# Mutating a nanobody against thioredoxin

The target is thioredoxin: MTTTHSIPVVDDDHFTAEVLEAERPVLVDFTAAWCPPCRMMKPVLEELAAERDDLAIVQVDVEDSTITAARYGVLSMPTFILFRGGAPVTQLVGARPKRRLERELDAVL

The starting nanobody, numbered sequentially along its chain: QLQLVESGGGLVQAGGSMRLSCAASRNLINFFAGWHRQAPGKQRELVAKIWLRRPDYADSVKGRFTISRDNTKNTVYLQMNSLKVEDTAVYYCAAHPIGQEEDYWGQGTQVTVSS

The predicted pose of the binder on its target:
């Protein structure tokens, strides 16, 4: 018997505590249920979460967490923002292969 | 591969306090972590879980138990206050990796609350 846990979703009420105040970098996937490229990125993000201990990986649903999406100007999904020390340090718009995403993250980590 | 080792259990009088610890062999940053318990003759039940800074508790322990974690020590804690005889159980640490089917469990630590 096995249980699979999906990438955690952070909402407007928890974004400050769980992303901005985190001790480690946090990669936020701004996503929506109606977004097919967003669904394609799920396994990529799950692989990264399994492999990496240097950052946390979370999702924000832009339809449920409209305050956060507006605050960071998210207009296109998926958008990935890496937060460190309470500030965005990179913003990556659009789906991309795992290796490209890893390179982009490693450049700023 | 993740190993979890619980400690801190034992005998305590009702109304007392006890702190359980769960040492992990690696960083749990991308895991859901928690405590479950199994009382004699009952199914194992979730007591508390935590991911990043968001704890969640079973109704039966809210206000009495506090889950926390220290990622610098790869450790998850359960502070149990105002203990009741009904809290008597084997307590298990669990960790659930994001996006993976595998769950990791410790061997359990006995907590016995005497009246």
């Amino acid at each position: 018997m096995t249980t699979t846990h999906s990438i955690p979703v952070v909402d407007d009420d928890h974004f400050t505590a769980e992303v901005l105040e985190a001790e480690r970098p946090v990669l936020v996937d701004f996503t929506a249920a109606w977004c097919p490229p967003c669904r394609m990125m799920k396994p990529v993000l799950e692989e990264l979460a399994a492999e990496r201990d240097d950052l946390a990986i979370v999702q924000v649903d832009v339809e449920d967490s409209t305050i956060t999406a507006a605050r960071y100007g998210v207009l296109s999904m998926p958008t990935f923002i890496l937060f460190r020390g309470g500030a965005p340090v990179t913003q990556l718009v659009g789906a991309r292969p795992k290796r490209r995403l890893e390179r982009e993250l490693d450049a700023v980590l | 591969q993740l190993q979890l080792v619980e400690s801190g259990g034992g005998l305590v009088q009702a109304g007392g306090s006890m702190r359980l610890s769960c040492a992990a062999s690696r960083n749990l940053i991308n895991f859901f972590a928690g405590w479950h318990r199994q009382a004699p003759g009952k199914q194992r039940e979730l007591v508390a879980k935590i991911w990043l800074r968001r704890p969640d508790y079973a109704d039966s322990v809210k206000g009495r138990f506090t889950i926390s974690r220290d990622n610098t020590k790869n450790t998850v804690y359960l502070q149990m206050n105002s203990l009741k005889v009904e809290d008597t159980a084997v307590y298990y640490c669990a960790a659930h990796p994001i996006g993976q089917e595998e769950d990791y469990w410790g061997q359990g630590t006995q907590v016995t609350v005497s009246s």

All structures and outcomes here are computed predictions rather than measurements, and real binding may differ.

## CDR2 and the flank of CDR3

Determine whether the L52E variant, mutated in CDR2, retains, exceeds or falls short of the binding of the starting design.

It is predicted to exceed it, and becomes the running best. The binder's L52 rests against target E18, whereas the new glutamate only grazes that residue. In CDR1, binder N27 trades its packing against target D53 for a hydrogen bond to the D53 backbone, and binder N30 loses its bond to the backbone of target A49. These contacts do not readily explain the gain, especially as the mutation brings two negative charges near each other.

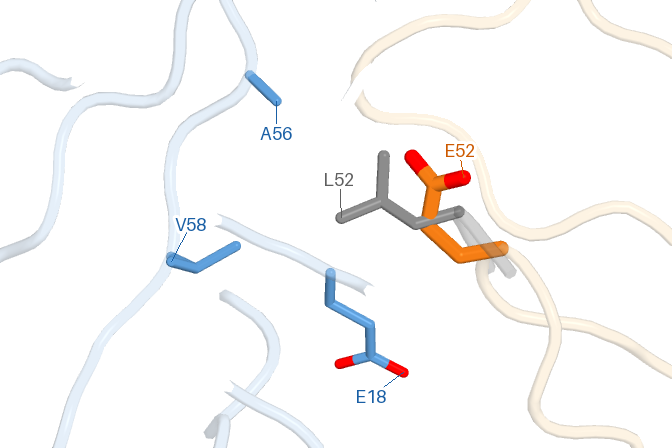
L52E beside target E18, A56 and V58, with the old side chain in gray, the new one in orange and target residues in blue. Each close-up shows one of several predicted models, with close polar atoms joined by dashes; the text follows the consensus of the predictions, so the two can differ.

Does W51F, next door in CDR2, reduce the binder's affinity for the target?

Yes, predicted affinity falls sharply, and the mutation is dropped. Binder W51 lies against target P8, a favorable pairing of an aromatic face with a proline ring. With phenylalanine, the binder cannot be placed reliably on the target. An aromatic ring alone is apparently not enough here.

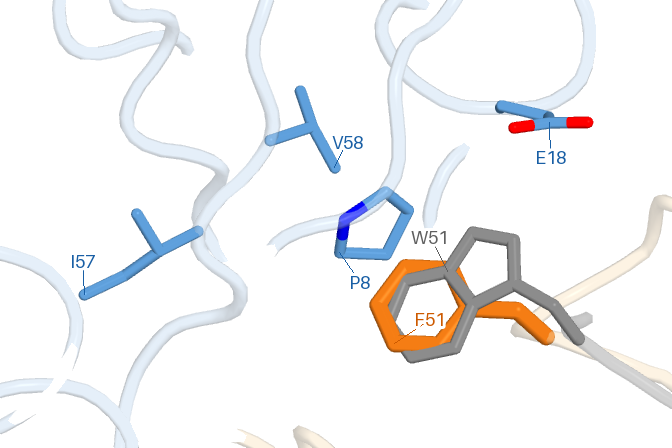
W51F with target P8, E18, I57 and V58.

Following E101Y in CDR3, how does the binder compare with the running best?

It is expected to bind comparably, so E101 stays. The glutamate only brushes target T3 and T4, and the tyrosine finds no lasting partner. A position this loosely engaged seems to gain little from either a charge or a ring.

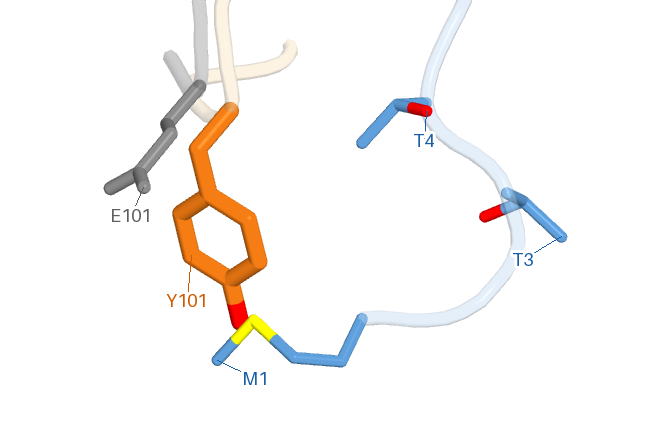
E101Y near target M1, T3 and T4.

Tell me whether the R54N variant, mutated in CDR2, gains or loses affinity for the target.

It loses a great deal of predicted affinity, and R54 is kept. The arginine forms a salt bridge with target E18, leans on H14 and donates a hydrogen bond to the backbone of V9. The variant has no dependable binding geometry. Asparagine can form hydrogen bonds too, but it is neutral and probably too short to span these partners.

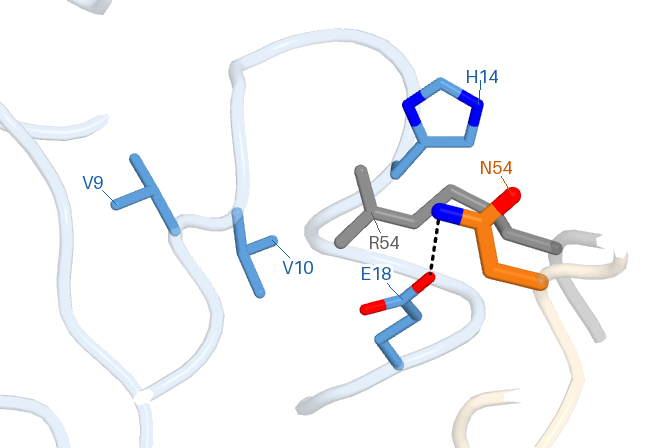
R54N with target V9, V10, H14 and E18.

## CDR1 and CDR2

Is the N30W variant, mutated in CDR1, better, worse or the same as the running best for binding the target?

Far worse, by prediction, and it is set aside. Binder N30 sits against target A49 and hydrogen-bonds to the backbone of target R52, L55 and I57. With tryptophan, no convincing complex emerges. A small amide can both donate and accept hydrogen bonds, and a bulky indole probably can neither fit this spot nor satisfy the same backbone groups.

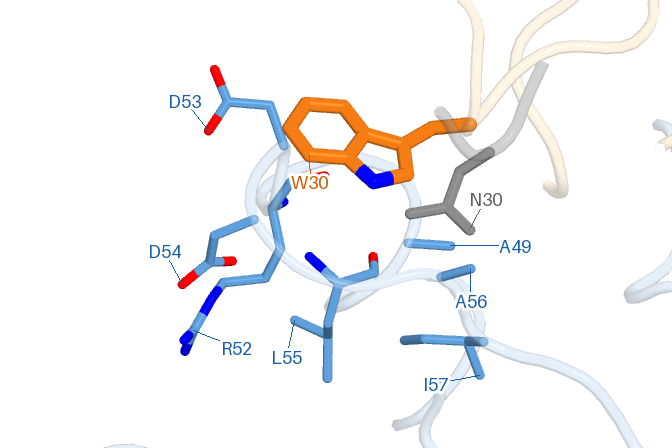
N30W laid onto the earlier design's pose, with target A49, R52, L55 and I57.

True or false: the CDR2 pair W51F and R54L would cost the binder some of its binding.

True, binding is predicted to weaken, and neither mutation is kept. The pair replaces the tryptophan that covers target P8 and the arginine that holds target V9, H14 and E18, leaving the binder's placement uncertain. Leucine cannot form a salt bridge, but this round does not isolate its effect. The loss is milder than with W51F alone, which the contacts do not explain.

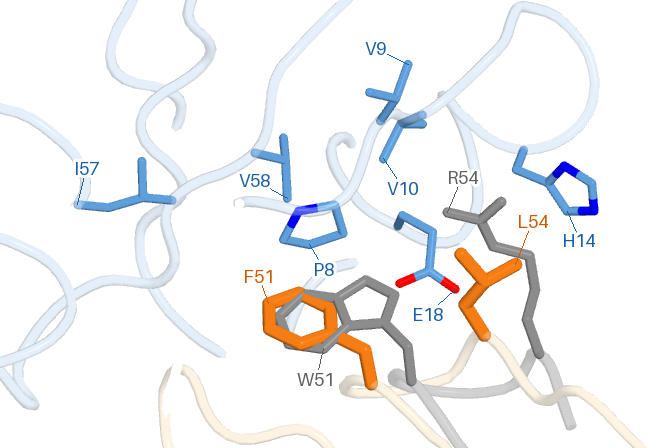
W51F and R54L with target P8, V9, H14, E18 and V58.

## Around the target's N-terminal stretch

Determine whether the H96V variant, mutated in CDR3, retains, exceeds or falls short of the binding of the running best.

It falls short in the prediction, so H96 remains. The histidine lies against target H5. Valine keeps that contact and adds one with target M1, while binder N30 regains its bond to the backbone of target A49. Added contacts therefore do not guarantee a better design. Perhaps a flat, polar ring suits target H5 better than a branched hydrocarbon does.

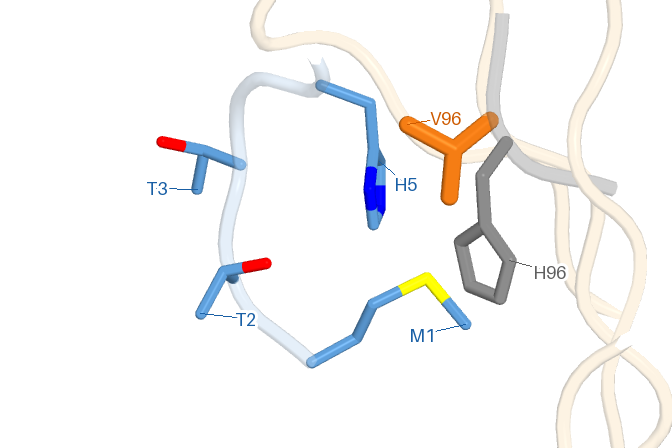
H96V with target M1, T2, T3 and H5.

Does F32Y in CDR1 reduce the binder's affinity for the target?

No, computed affinity increases, and F32Y joins L52E in the running best. Binder F32 nestles against target H5 and P8. Tyrosine keeps the H5 contact, gives up the one with P8 and forms a hydrogen bond to the backbone of target S6. The added hydroxyl is the likely source of the gain, since it gives the ring a polar anchor for very little extra bulk.

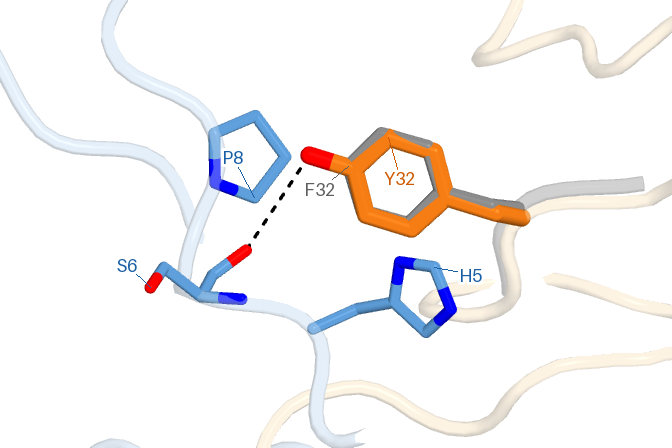
F32Y with target H5, S6 and P8.

Following E52L, which restores the original CDR2 residue, how does the binder compare with the running best?

Its modelled binding is about the same, so the running best keeps E52. The glutamate has no persistent target contact in this design, while leucine settles against target E18 and V58. Binder N27 also switches back from bonding with the backbone of target D53 to packing against that residue. These changes may offset each other. Glutamate's advantage in the first round does not reappear with Y32 present, which suggests that it depends on the surrounding sequence.

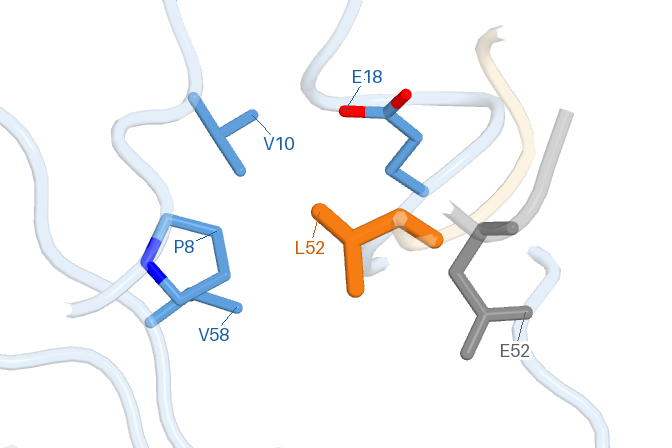
E52L with target P8, V10, E18 and V58.

Tell me whether the Q100L variant, mutated in CDR3, gains or loses affinity.

Neither: predicted affinity is essentially unchanged, and Q100 stays. The glutamine rests on target A50, whereas leucine turns to target T2. Binder E101 takes over the A50 contact, and binder D103 gains a hydrogen bond to target T3. This part of the loop seems able to redistribute its contacts at little cost or benefit.

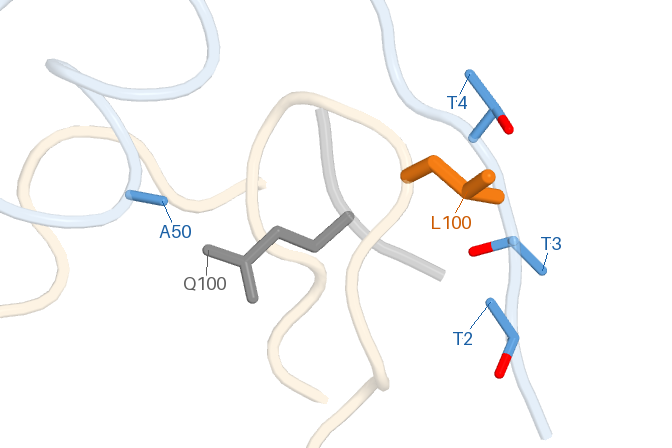
Q100L with target T2, T3, T4 and A50.

## Along the target's helices

Can you tell me whether N30M in CDR1 makes binding better, worse or the same?

Much worse, according to the prediction, so N30 is retained. Methionine is slimmer and more flexible than the tryptophan tried earlier, yet it too leaves the binder without a credible placement. Neither has the amide that bonds to the backbone of target R52, L55 and I57. Together, the two rounds suggest that this site needs a compact polar group and cannot make do with hydrophobic packing near target A49.

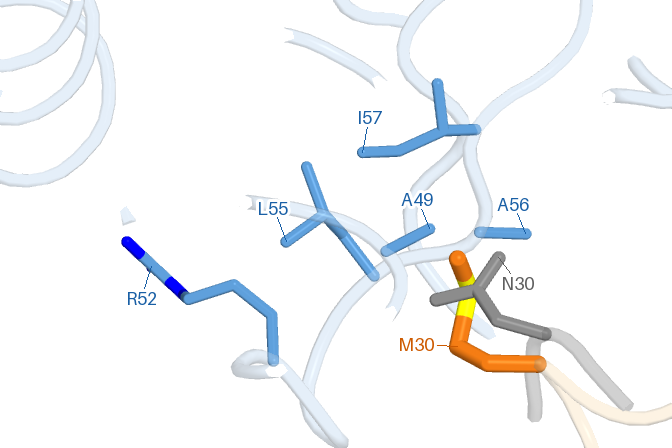
N30M laid onto the earlier design's pose, with target A49, R52, L55, A56 and I57.

True or false: R54G in CDR2, together with E101D in CDR3, would cost the binder some of its binding.

True, the expected loss is large, and both are discarded. The variant has no well-defined position on the target. Glycine removes the side chain that reaches target V9, H14 and E18, while aspartate shortens one that merely skims target T2 and T4. Given the R54N result, R54G is the likelier cause, although neither mutation is tested alone.

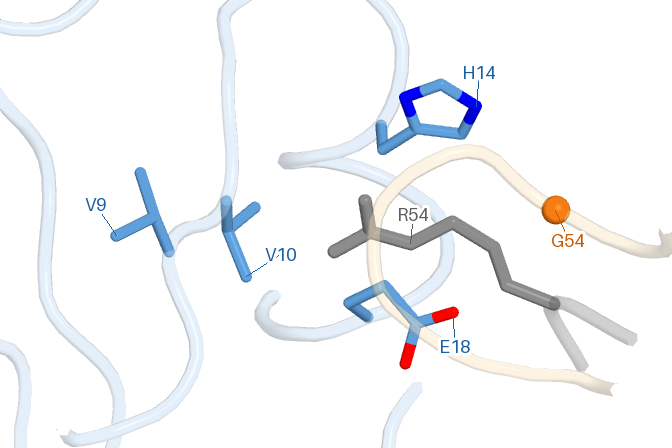
R54G with target V9, V10, H14 and E18.

Determine whether a variant with P97Q and D103T, both in CDR3, retains, exceeds or falls short of the binding of the running best.

It is predicted to fall far short, and is not carried forward. Binder P97 makes only glancing contact with target H5, as does binder D103 with target M1 and T2. The new glutamine lies against target A50 and bonds to the backbone of A49 and A50, while the threonine has no stable partner. Binder N27 also loses its bond to the backbone of target D53. Proline's rigidity may help shape CDR3, but the two mutations cannot be separated here.

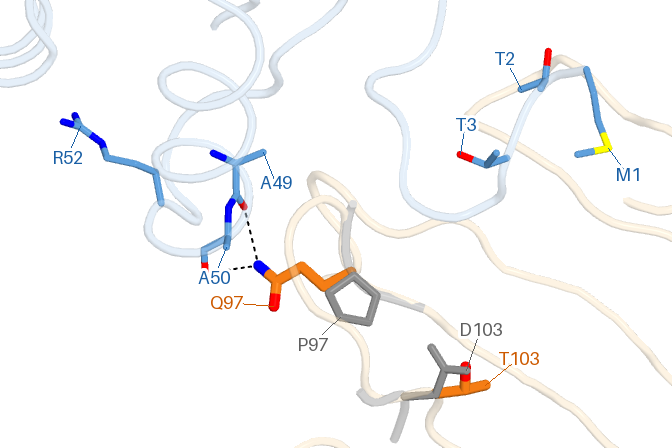
P97Q and D103T with target M1, T2, T3, A49, A50 and R52.

Does combining R53Q in CDR2 with G99Y in CDR3 reduce affinity?

Yes, modelled affinity drops steeply, and the running best stands. Binder R53 scarcely reaches target A17, whereas binder G99 forms a backbone-to-backbone hydrogen bond with target H5. The double mutant yields no trustworthy complex. Glycine permits close approaches and backbone angles that tyrosine may not, so G99Y is a plausible cause, though R53Q could contribute.

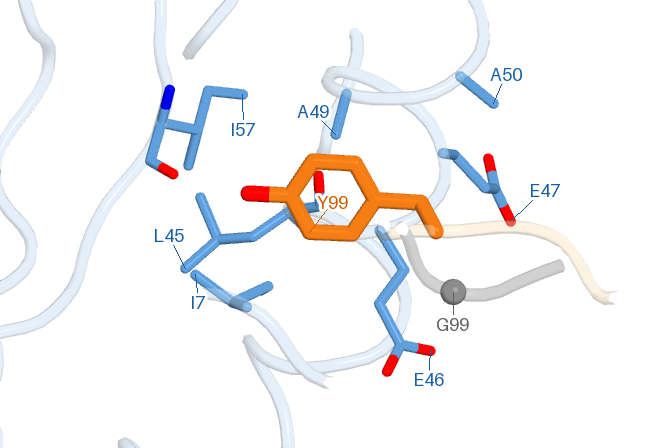
G99Y laid onto the earlier design's pose, with target I7, E46, A49, A50 and I57.

## CDR2 and the patch around target P8

Following W51R in CDR2, how does the binder compare with the running best?

It is predicted to bind far worse, and W51 stays. In the running best, the tryptophan lies across target P8, E18 and V58. Arginine could in principle pair with E18, but no reliable bound arrangement appears. Its charge is probably a poor match for the nonpolar surfaces of P8 and V58.

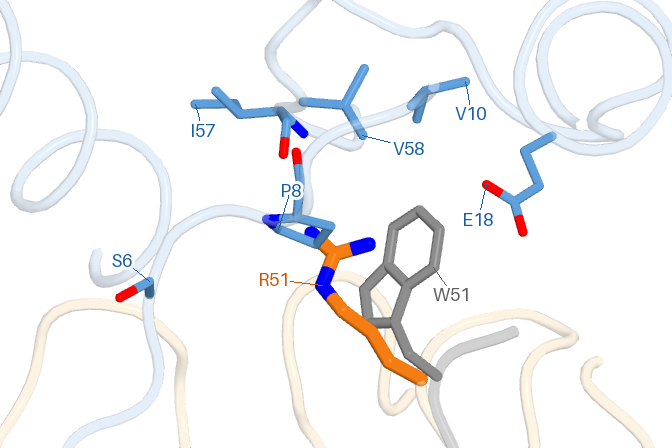
W51R laid onto the earlier design's pose, with target P8, V10, E18 and V58.

Tell me whether W51V, at the same position, gains or loses affinity.

It loses predicted affinity and is also dropped. Valine still touches target P8 but no longer reaches E18 or V58. Binder R54 loses its packing against target H14, and binder N27 its bond to the backbone of target D53. Valine costs less than phenylalanine or arginine did in their rounds, so size alone does not order the results. Tryptophan's particular shape may be what matters.

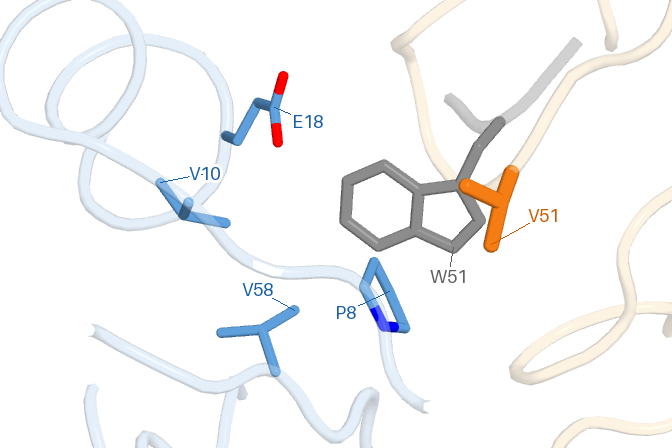
W51V with target P8, V10, E18 and V58.

Is a variant with E52L and P55T, both in CDR2, better, worse or the same as the running best for binding?

Far better in the prediction, and both mutations are kept. Where binder E52 has no lasting contact, leucine lies against target P8, E18 and V58. Binder Y32 gains contact with target P8, binder R26 bonds to the backbone of target A50, and binder N27 exchanges its backbone bond for packing against target D53.

Neither proline nor threonine at binder position 55 holds the target. Yet E52L alone made little difference to this same design, so the gain appears to require P55T, by itself or in concert with leucine. Removing proline's constraint may let CDR2 settle more favorably.

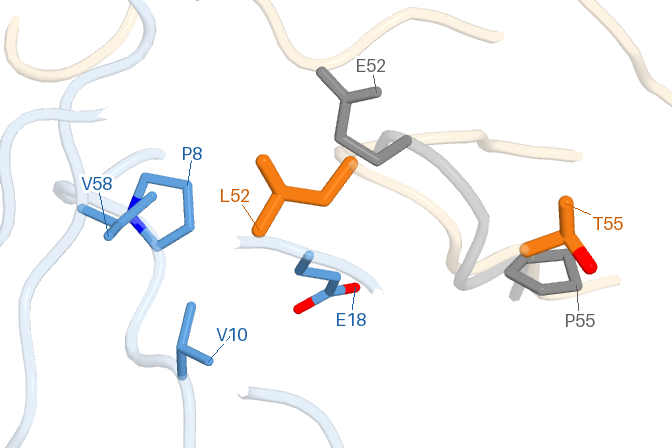
E52L and P55T with target P8, V10, E18 and V58.

## The whole interface

The best design overall: QLQLVESGGGLVQAGGSMRLSCAASRNLINFYAGWHRQAPGKQRELVAKIWLRRTDYADSVKGRFTISRDNTKNTVYLQMNSLKVEDTAVYYCAAHPIGQEEDYWGQGTQVTVSS

It differs from the start by F32Y and P55T, since position 52 has returned to leucine. It is predicted to bind far better than the start, with moderate confidence in the modelled interface.

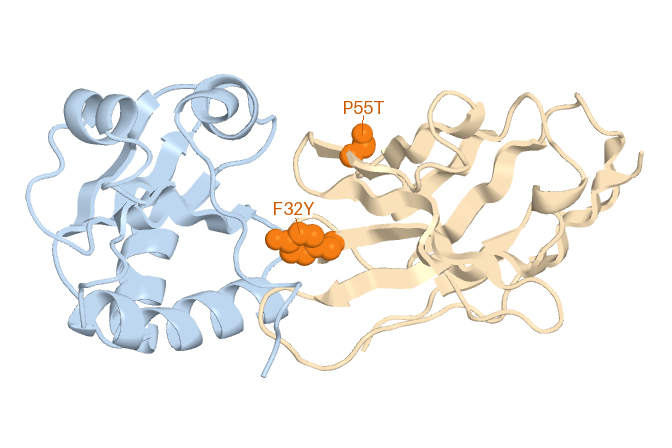
The final complex, with the target in pale blue, the binder in pale orange and side chains that differ from the start as orange spheres.

Against thioredoxin, the predictions favor a small amide at binder position 30 to bond with the target's backbone, tryptophan at 51 beside target P8, and arginine at 54 to reach target V9, H14 and E18. They also favor tyrosine at 32, for its bond to target S6, and histidine over valine at 96. Threonine at 55 does well alongside leucine at 52. Binder I29 and I98 supply hydrophobic packing, though neither is varied, while positions 100 and 101 tolerate the single mutations tried.

The predictions disfavor large nonpolar side chains at 30, every replacement tried at 51 and shorter, uncharged residues at 54. More tentatively, because the evidence comes from paired mutations, they favor leaving the binder's P97 and G99 in place.